Q: What is the target, and where is its site?

A: It is a DUF427 domain-containing protein from an unclassified Mesorhizobium, possibly just one domain of it. The site is mostly loops, with small contributions from helix and strand. All structures and outcomes here are computed predictions, not measurements.

Q: The target sequence is MQGSEAISRRPIGGMSIEPFLGTVTVRFSDAIVAATDRAKVLREEGHEPVFYIPFEDIYFDLFEKTNTTSECALKGTASYWRVHAVGGSADDFMWAYETPDTAALAIARHGAFDPKRARIDVDPKEDKRHTPHVME

The starting minibinder is GLEESKLFINLLIELLKEQLEENEDDEKFRIFLSNLIEYLKDVLDEGDEEAFEDLFDQLSYIASNEYQEELSEILERAKQKANEAEEEEEEQ

Backbone model:
Amino acid sequence: MQGSEAISRRPIGGMSIEPFLGTVTVRFSDAIVAATDRAKVLREEGHEPVFYIPFEDIYFDLFEKTNTTSECALKGTASYWRVHAVGGSADDFMWAYETPDTAALAIARHGAFDPKRARIDVDPKEDKRHTPHVME
Amino acid sequence: GLEESKLFINLLIELLKEQLEENEDDEKFRIFLSNLIEYLKDVLDEGDEEAFEDLFDQLSYIASNEYQEELSEILERAKQKANEAEEEEEEQ
Repeated sequence: MQGSEAISRRPIGGMSIEPFLGTVTVRFSDAIVAATDRAKVLREEGHEPVFYIPFEDIYFDLFEKTNTTSECALKGTASYWRVHAVGGSADDFMWAYETPDTAALAIARHGAFDPKRARIDVDPKEDKRHTPHVME
Repeated sequence: GLEESKLFINLLIELLKEQLEENEDDEKFRIFLSNLIEYLKDVLDEGDEEAFEDLFDQLSYIASNEYQEELSEILERAKQKANEAEEEEEEQ
């Protein structure tokens, strides 16, 4: 049985990016706007984990790129998207690093979602064979 | 075409893994290599033309910046190996 916990966890500047084993579904209001079984999870010291979803699993027809950007010393320049659905829209709902710096190459072609505006449902792969400390 | 791109990317991954073995003392470079390998695997899994186009754009961006000389050399070696593999198939 191969129970590899980390795929060579080597943080740069206190940041790591690892594949997430399971599914992630993102909703705005009642609409699913992204769903994947190939998410990445980005961890930084002092921050909550952030799930990054491959672009191919994001329903971009619902999104409009805006002029908002931000800078991160380790990841590069983030671009931002507004989401549209029946009954409303939300600014800065999704961001992505379209040309990430080398420390963040693993999230190239992935988008992340603002947890204050998005409902993010995370369903880890069945873990009957996981380590004991995933048990309560 | 798509098959030629997949061959090139698989050869590139092989060469990058060799670089990891050859550069045990350069932690920053090793992290870069590992991240690039992961990205290449993501592109192979997606397997469409847009993913390959974005990959080549990103490689060009990287080659203009931090690892210009190293990446250019590895890319040329991958291209050479891909050409050699095609020649062997034609001779058989």

How does p.Asp54Trp+p.Glu66His fare in this binder?

A: It is predicted to weaken binding. Two acidic side chains, in helix 3 and a loop, become aromatic. Neither the start nor the variant docks reliably, so contacts cannot explain the drop. The start remains the running best.

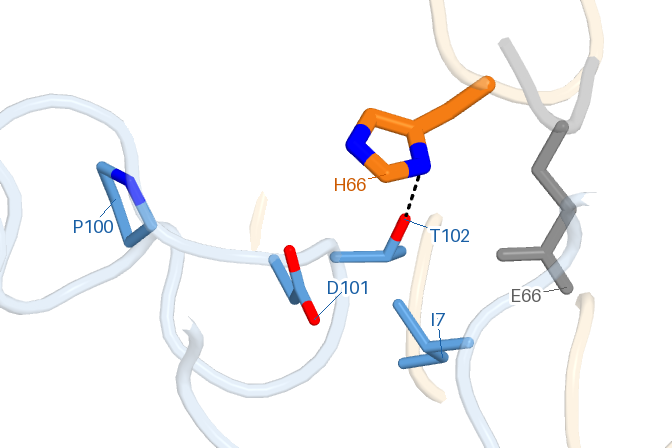
The binder's p.Glu66His near target Pro100, Asp101 and Thr102, with the old side chain gray, the new one orange and target residues blue. These views use one predicted model apiece and draw its polar contacts as dashes; the text goes by what most predictions agree on, which may be fewer bonds.

Q: What about p.Glu38Asp+p.Tyr39Thr+p.Tyr61Leu?

A: Predicted affinity falls. The mutations shorten an acid in helix 2 and remove aromatic rings from helices 2 and 3. The binder's placement is still uncertain, no single mutation can be blamed, and none is kept.

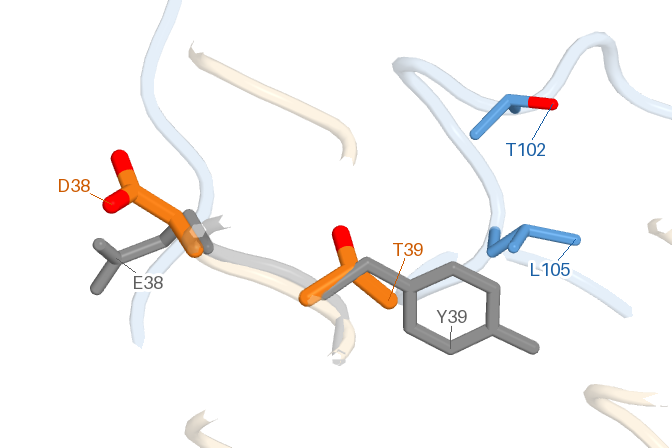
Binder mutations p.Tyr39Thr and p.Glu38Asp with target Thr102 and Leu105, the old binder overlaid on the new pose.

Q: And p.Tyr61Lys alone?

A: Predicted binding is essentially unchanged. A flexible, positive side chain replaces the ring in helix 3, but the binder still has no dependable position on the target. The start stays.

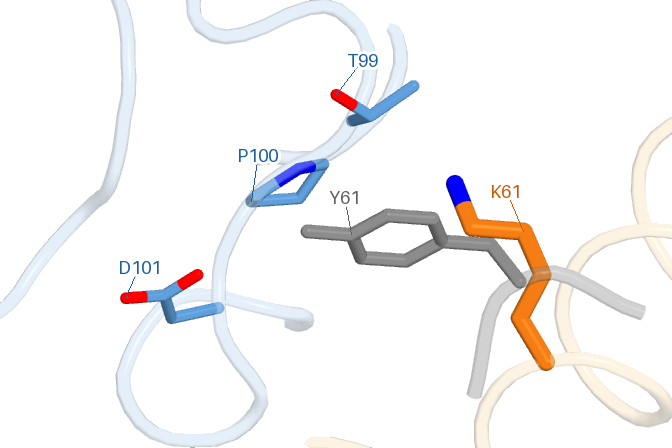
The binder's p.Tyr61Lys near target Thr99, Pro100 and Asp101.

Q: What does p.Glu38Ile+p.Asp57Arg do?

A: It is predicted to strengthen binding, and becomes the running best. A defined pose emerges, with Ile38 in binder helix 2 resting against target Ala106, while Arg57 in helix 3 has no consistent partner. A nonpolar side chain plausibly suits alanine's methyl group better than a charged one, though the two mutations' effects cannot be separated.

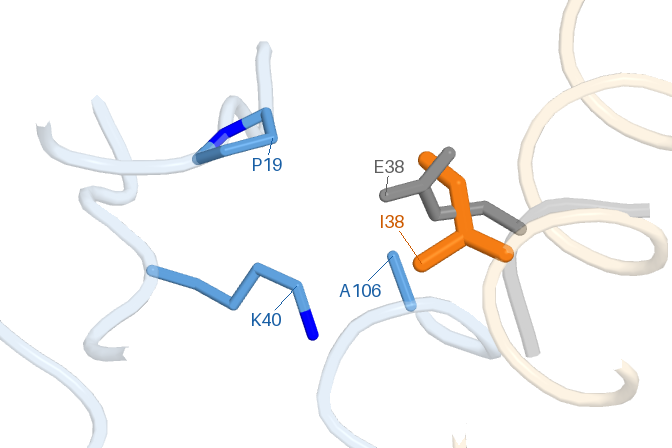
The binder's p.Glu38Ile with target Pro19, Lys40 and Ala106.

Q: On that background, how does p.Glu3Leu+p.Tyr39Phe+p.Ile62Leu do?

A: Predicted binding is sharply reduced, and the variant is dropped. Beforehand, binder Tyr39 lies against target Leu105 and Ala108, binder Ile62 meets Thr102 and Leu105, and Glu3 in helix 1 has no lasting contact. Afterward, the pose is unreliable. Different side-chain branching at 62 might disturb the fit around Leu105, but this variant isolates no cause.

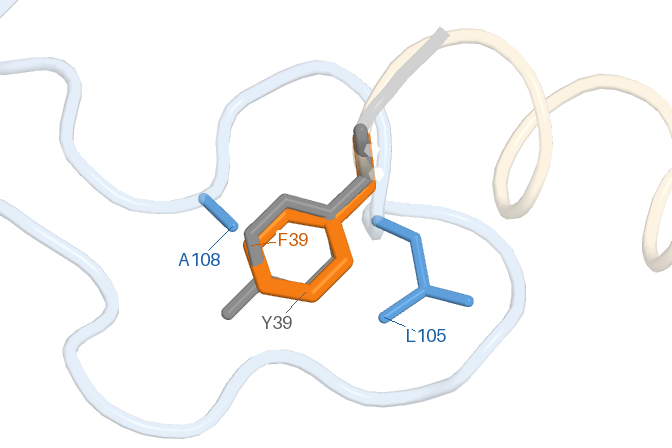
The binder's p.Tyr39Phe with target Leu105 and Ala108, overlaid on the earlier design's pose.

Q: What happens with p.Asp42Tyr+p.Asp45Leu+p.Glu66Asp?

A: This is a much poorer predicted binder, so the running best stands. In that design, Asp42 forms a salt bridge with target Lys40, Asp45 grazes target Arg38, and Glu66 hydrogen-bonds to target Thr102. The variant has no clear docking position. Tyrosine cannot replace the charge pairing, and the shorter aspartate at 66 may not reach its partner; either could contribute.

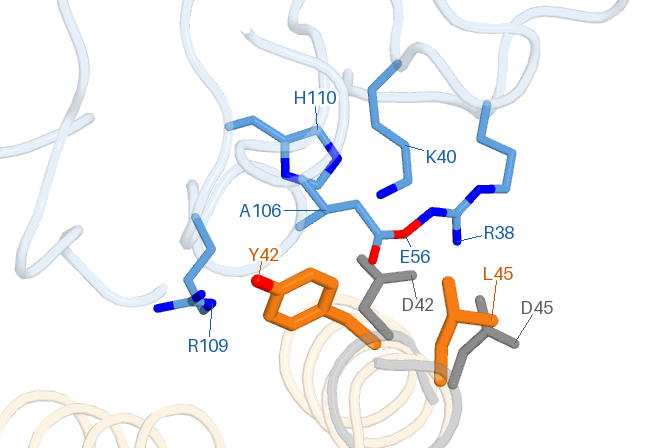
Binder mutations p.Asp42Tyr and p.Asp45Leu near target Arg38, Lys40 and Glu56, overlaid on the earlier design's pose.

Q: How about p.Ile31Phe+p.Gln58Ile+p.Tyr61Lys?

A: Predicted affinity rises, and all three are carried forward. In helix 2, Phe31 keeps isoleucine's contacts with target Pro11 and Ile12 and also reaches Ser8 and Ala103. In helix 3, Gln58 hydrogen-bonds to the target's Pro100 backbone and touches Leu105, whereas Ile58 nestles against Thr99 and Pro100.

Tyr61 has no regular partner, but Lys61 leans on target Thr99, hydrogen-bonds to its backbone and forms a salt bridge with Asp101. Binder Asn35 also shifts its hydrogen bonding from the backbone of Thr102 and Ala103 to that of Ala106. Broader packing and complementary charge may both help. Lys61 makes no difference alone in the starting design, so any benefit probably depends on the other mutations.

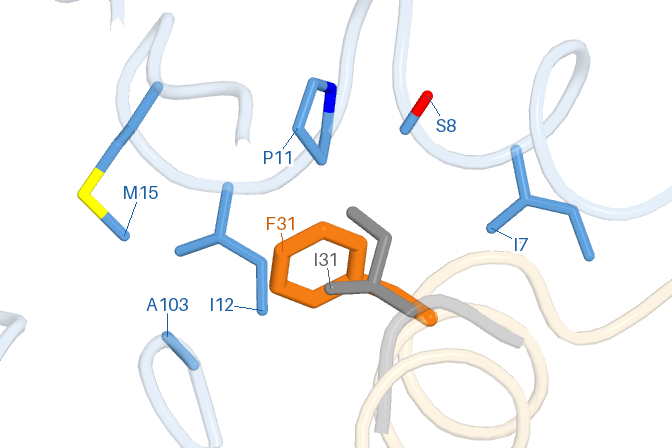
The binder's p.Ile31Phe with target Ser8, Pro11, Ile12 and Ala103.

Q: What is the effect of p.Asp45Arg?

A: It is predicted to stabilize the complex, giving a new running best. Asp45 in helix 2 has no steady contact by this point. Arginine lies along target Arg38, despite their like charges, and forms a salt bridge with target Glu56, while binder Ser34 loses touch with target Ile7. The longer reach and the removal of a negative charge near Glu56 may account for the gain.

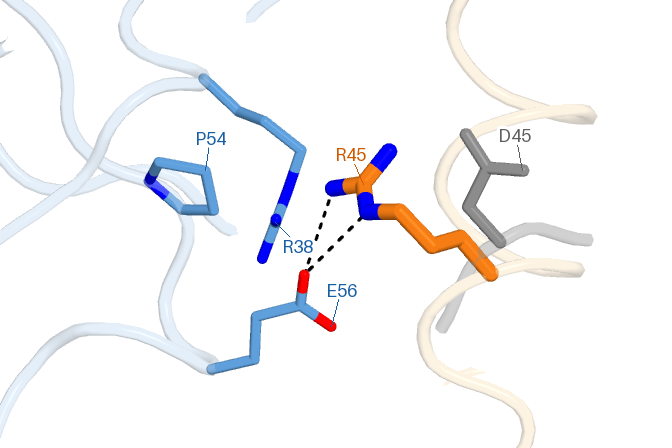
The binder's p.Asp45Arg with target Arg38, Pro54 and Glu56.

Q: And p.Lys81Phe?

A: Predicted binding stays about level, and the mutation is not kept. Neither side chain engages the target from this spot in helix 4. Hydrogen bonds from binder Arg57 to the target's Glu98 backbone and from binder Glu66 to Thr102 disappear, suggesting that neither is essential here.

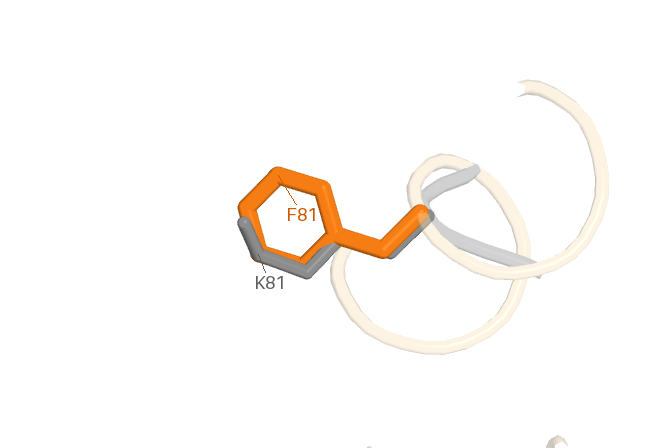
The binder's p.Lys81Phe, with the old binder overlaid on the new pose and no target residue close enough to draw.

Q: What comes of p.Phe31Met+p.Arg57Phe?

A: The pair is predicted to destabilize the complex and is set aside. In the running best, Phe31 sits against target Ala103; methionine touches Pro11 instead. Arg57 hydrogen-bonds to target Thr99 and the Glu98 backbone, whereas phenylalanine can only rest on Thr99. Binder Asn35 gains a hydrogen bond to the Ala103 backbone and Tyr67 meets Thr102, but these apparently do not compensate. The cost could lie with either mutation.

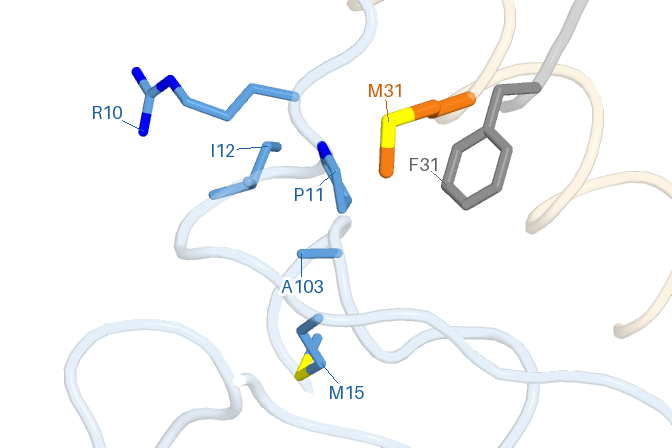
The binder's p.Phe31Met with target Arg10, Pro11, Ile12 and Ala103.

Q: How does p.Asp48Ser turn out?

A: Predicted binding is improved, and this becomes the running best. The contacts do not explain why: both side chains only brush target Arg109 from a binder loop. Binder Arg45 even loses its salt bridge with Glu56, so that bridge seems dispensable.

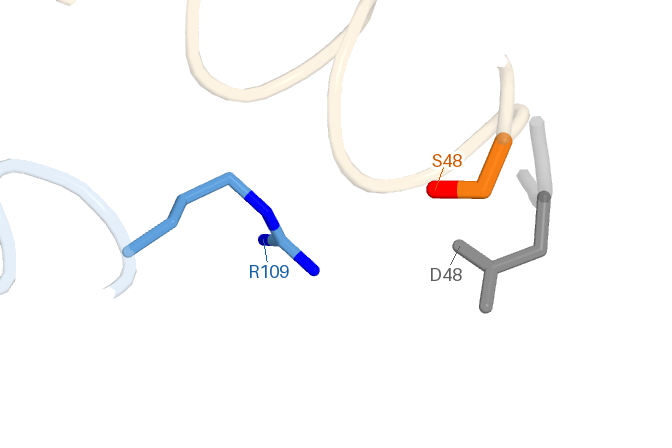
The binder's p.Asp48Ser beside target Arg109.

Q: What does p.Glu46Gly do?

A: Predicted affinity falls steeply, so Glu46 stays. This helix 2 residue forms a salt bridge with target Arg109 and presses against target Glu56, despite sharing its charge. Glycine loses the bridge and retains only a faint touch on Glu56. The lost pairing and packing probably matter, and glycine's flexibility may also loosen the helix.

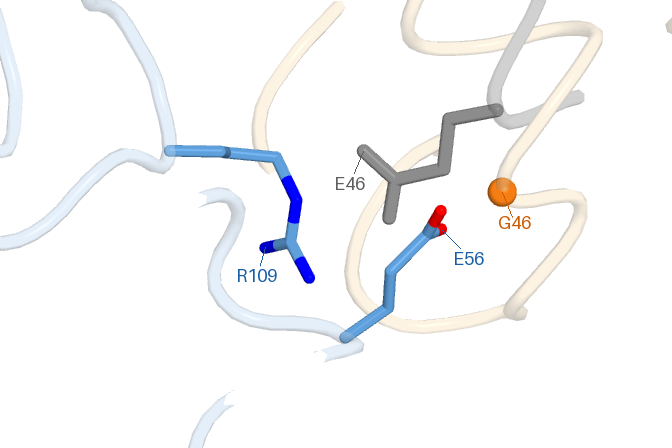
The binder's p.Glu46Gly with target Glu56 and Arg109.

Q: And p.Leu36Phe?

A: Predicted binding is much the same. Both side chains reach from helix 2 to target Leu105, so the larger ring seems to add little to an existing hydrophobic contact. The bridge between binder Arg45 and target Glu56 returns without evident benefit. Leucine is retained.

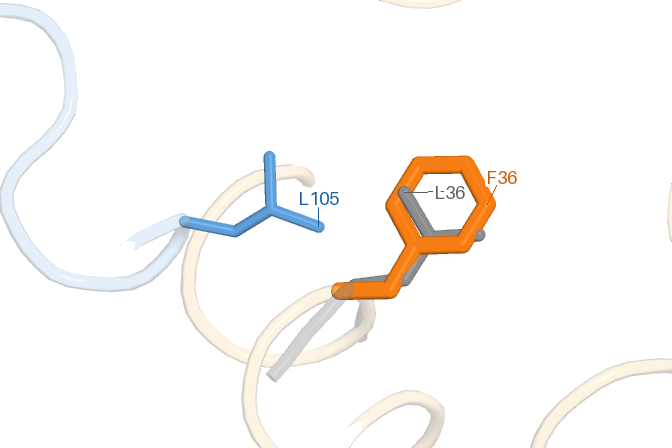
The binder's p.Leu36Phe beside target Leu105.

Q: What about p.Ser34Gly?

A: Predicted affinity holds roughly steady. Ser34 in helix 2 only skims target Ala6 and Ser8, and glycine makes no persistent contact, so there is probably little to lose. The Arg45 bridge to target Glu56 forms here too. The running best is unchanged.

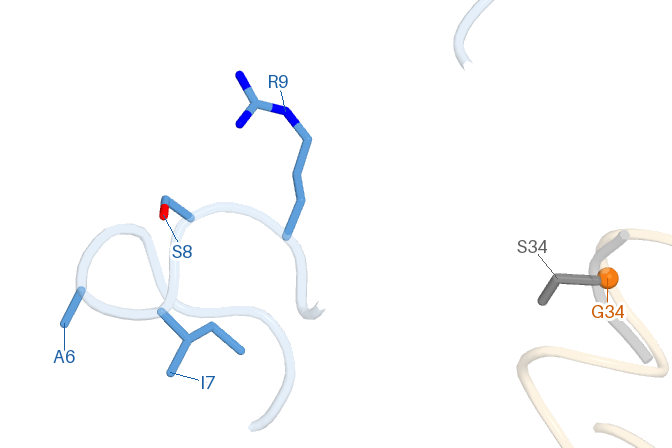
The binder's p.Ser34Gly near target Ala6, Ile7, Ser8 and Arg9.

Q: What of p.Ser34Gly+p.Glu50Arg?

A: It is neither a better nor a poorer predicted binder, and is not adopted. Gly34 grazes target Ile7. Glu50 in helix 3 packs against target Arg109 and forms a salt bridge with it, while Arg50 scarcely reaches it. Arg45 again pairs with target Glu56. The charge reversal may be tolerated because the binder's Glu46 and Asp54 remain available to Arg109.

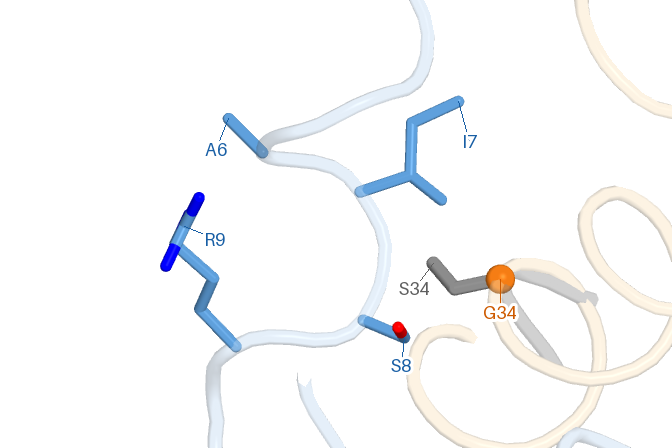
The binder's p.Ser34Gly, from the double variant, near target Ala6, Ile7, Ser8 and Arg9.

Q: And p.Ser34Gly+p.Leu36Phe+p.Tyr39Phe?

A: Predicted binding shows no clear change, so the running best stands. Gly34 brushes target Ile7, Phe36 keeps the Leu105 contact, and Phe39 covers Leu105 and Ala108 as tyrosine does. Binder Asn35 gains a hydrogen bond to the Ala103 backbone and contact with Ala106, and Arg45 bridges to Glu56. The hydroxyl at 39 thus looks unnecessary, which suggests that the earlier drop with p.Glu3Leu+p.Tyr39Phe+p.Ile62Leu involves the other mutations, although the background differs.

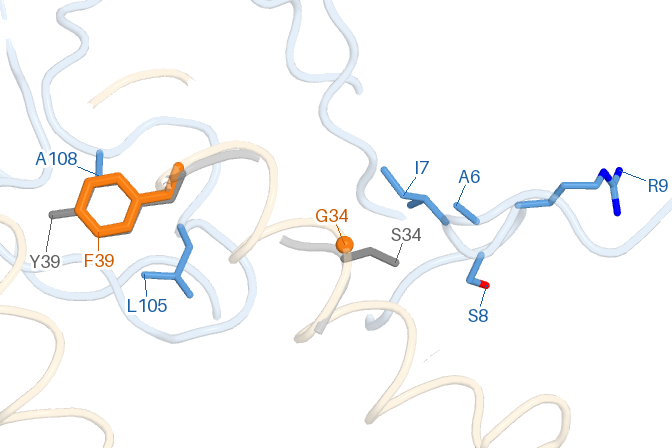
Binder mutations p.Tyr39Phe and p.Ser34Gly with target Ala6, Ile7, Ser8, Leu105 and Ala108.

Q: Which design is best overall?

A: It is the one carrying p.Ile31Phe+p.Glu38Ile+p.Asp45Arg+p.Asp48Ser+p.Asp57Arg+p.Gln58Ile+p.Tyr61Lys, a far better predicted binder than the start, with a confidently modelled interface.

Its sequence is GLEESKLFINLLIELLKEQLEENEDDEKFRFFLSNLIIYLKDVLREGSEEAFEDLFRILSKIASNEYQEELSEILERAKQKANEAEEEEEEQ

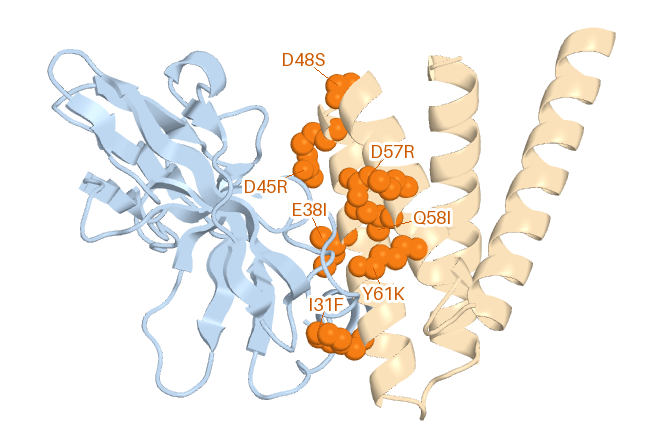
The whole final complex, with the target pale blue, the binder pale orange and side chains that differ from the start as orange spheres.

Q: What does this target want from a binder?

A: The predictions favor a hydrophobic center supplied by binder helices 2 and 3. Phe32, Leu36, Tyr39 and Ile62 gather around target Leu105, Ile38 covers Ala106, and Phe31 spans Ala103 and the loop from Arg10 to Ile12. Phenylalanine also serves at 36 and 39.

Around that center, they favor mostly complementary charges. Binder Glu46, Glu50 and Asp54 pair with target Arg109, Asp42 with Lys40, and Glu27 with Arg10. Near target Glu98 to Asp101, the best design has long, positive side chains at 57 and 61 and isoleucine at 58. Arginine is preferred to aspartate at 45, even beside target Arg38, and serine to aspartate at 48.

The clearest thing to avoid is stripping away the Glu46 side chain. Replacing Phe31, Asp42, Arg57, Ile62 or Glu66 also calls for caution, though that evidence comes from combined mutations. The changes tried at 34, 50 and 81 offer no predicted gain.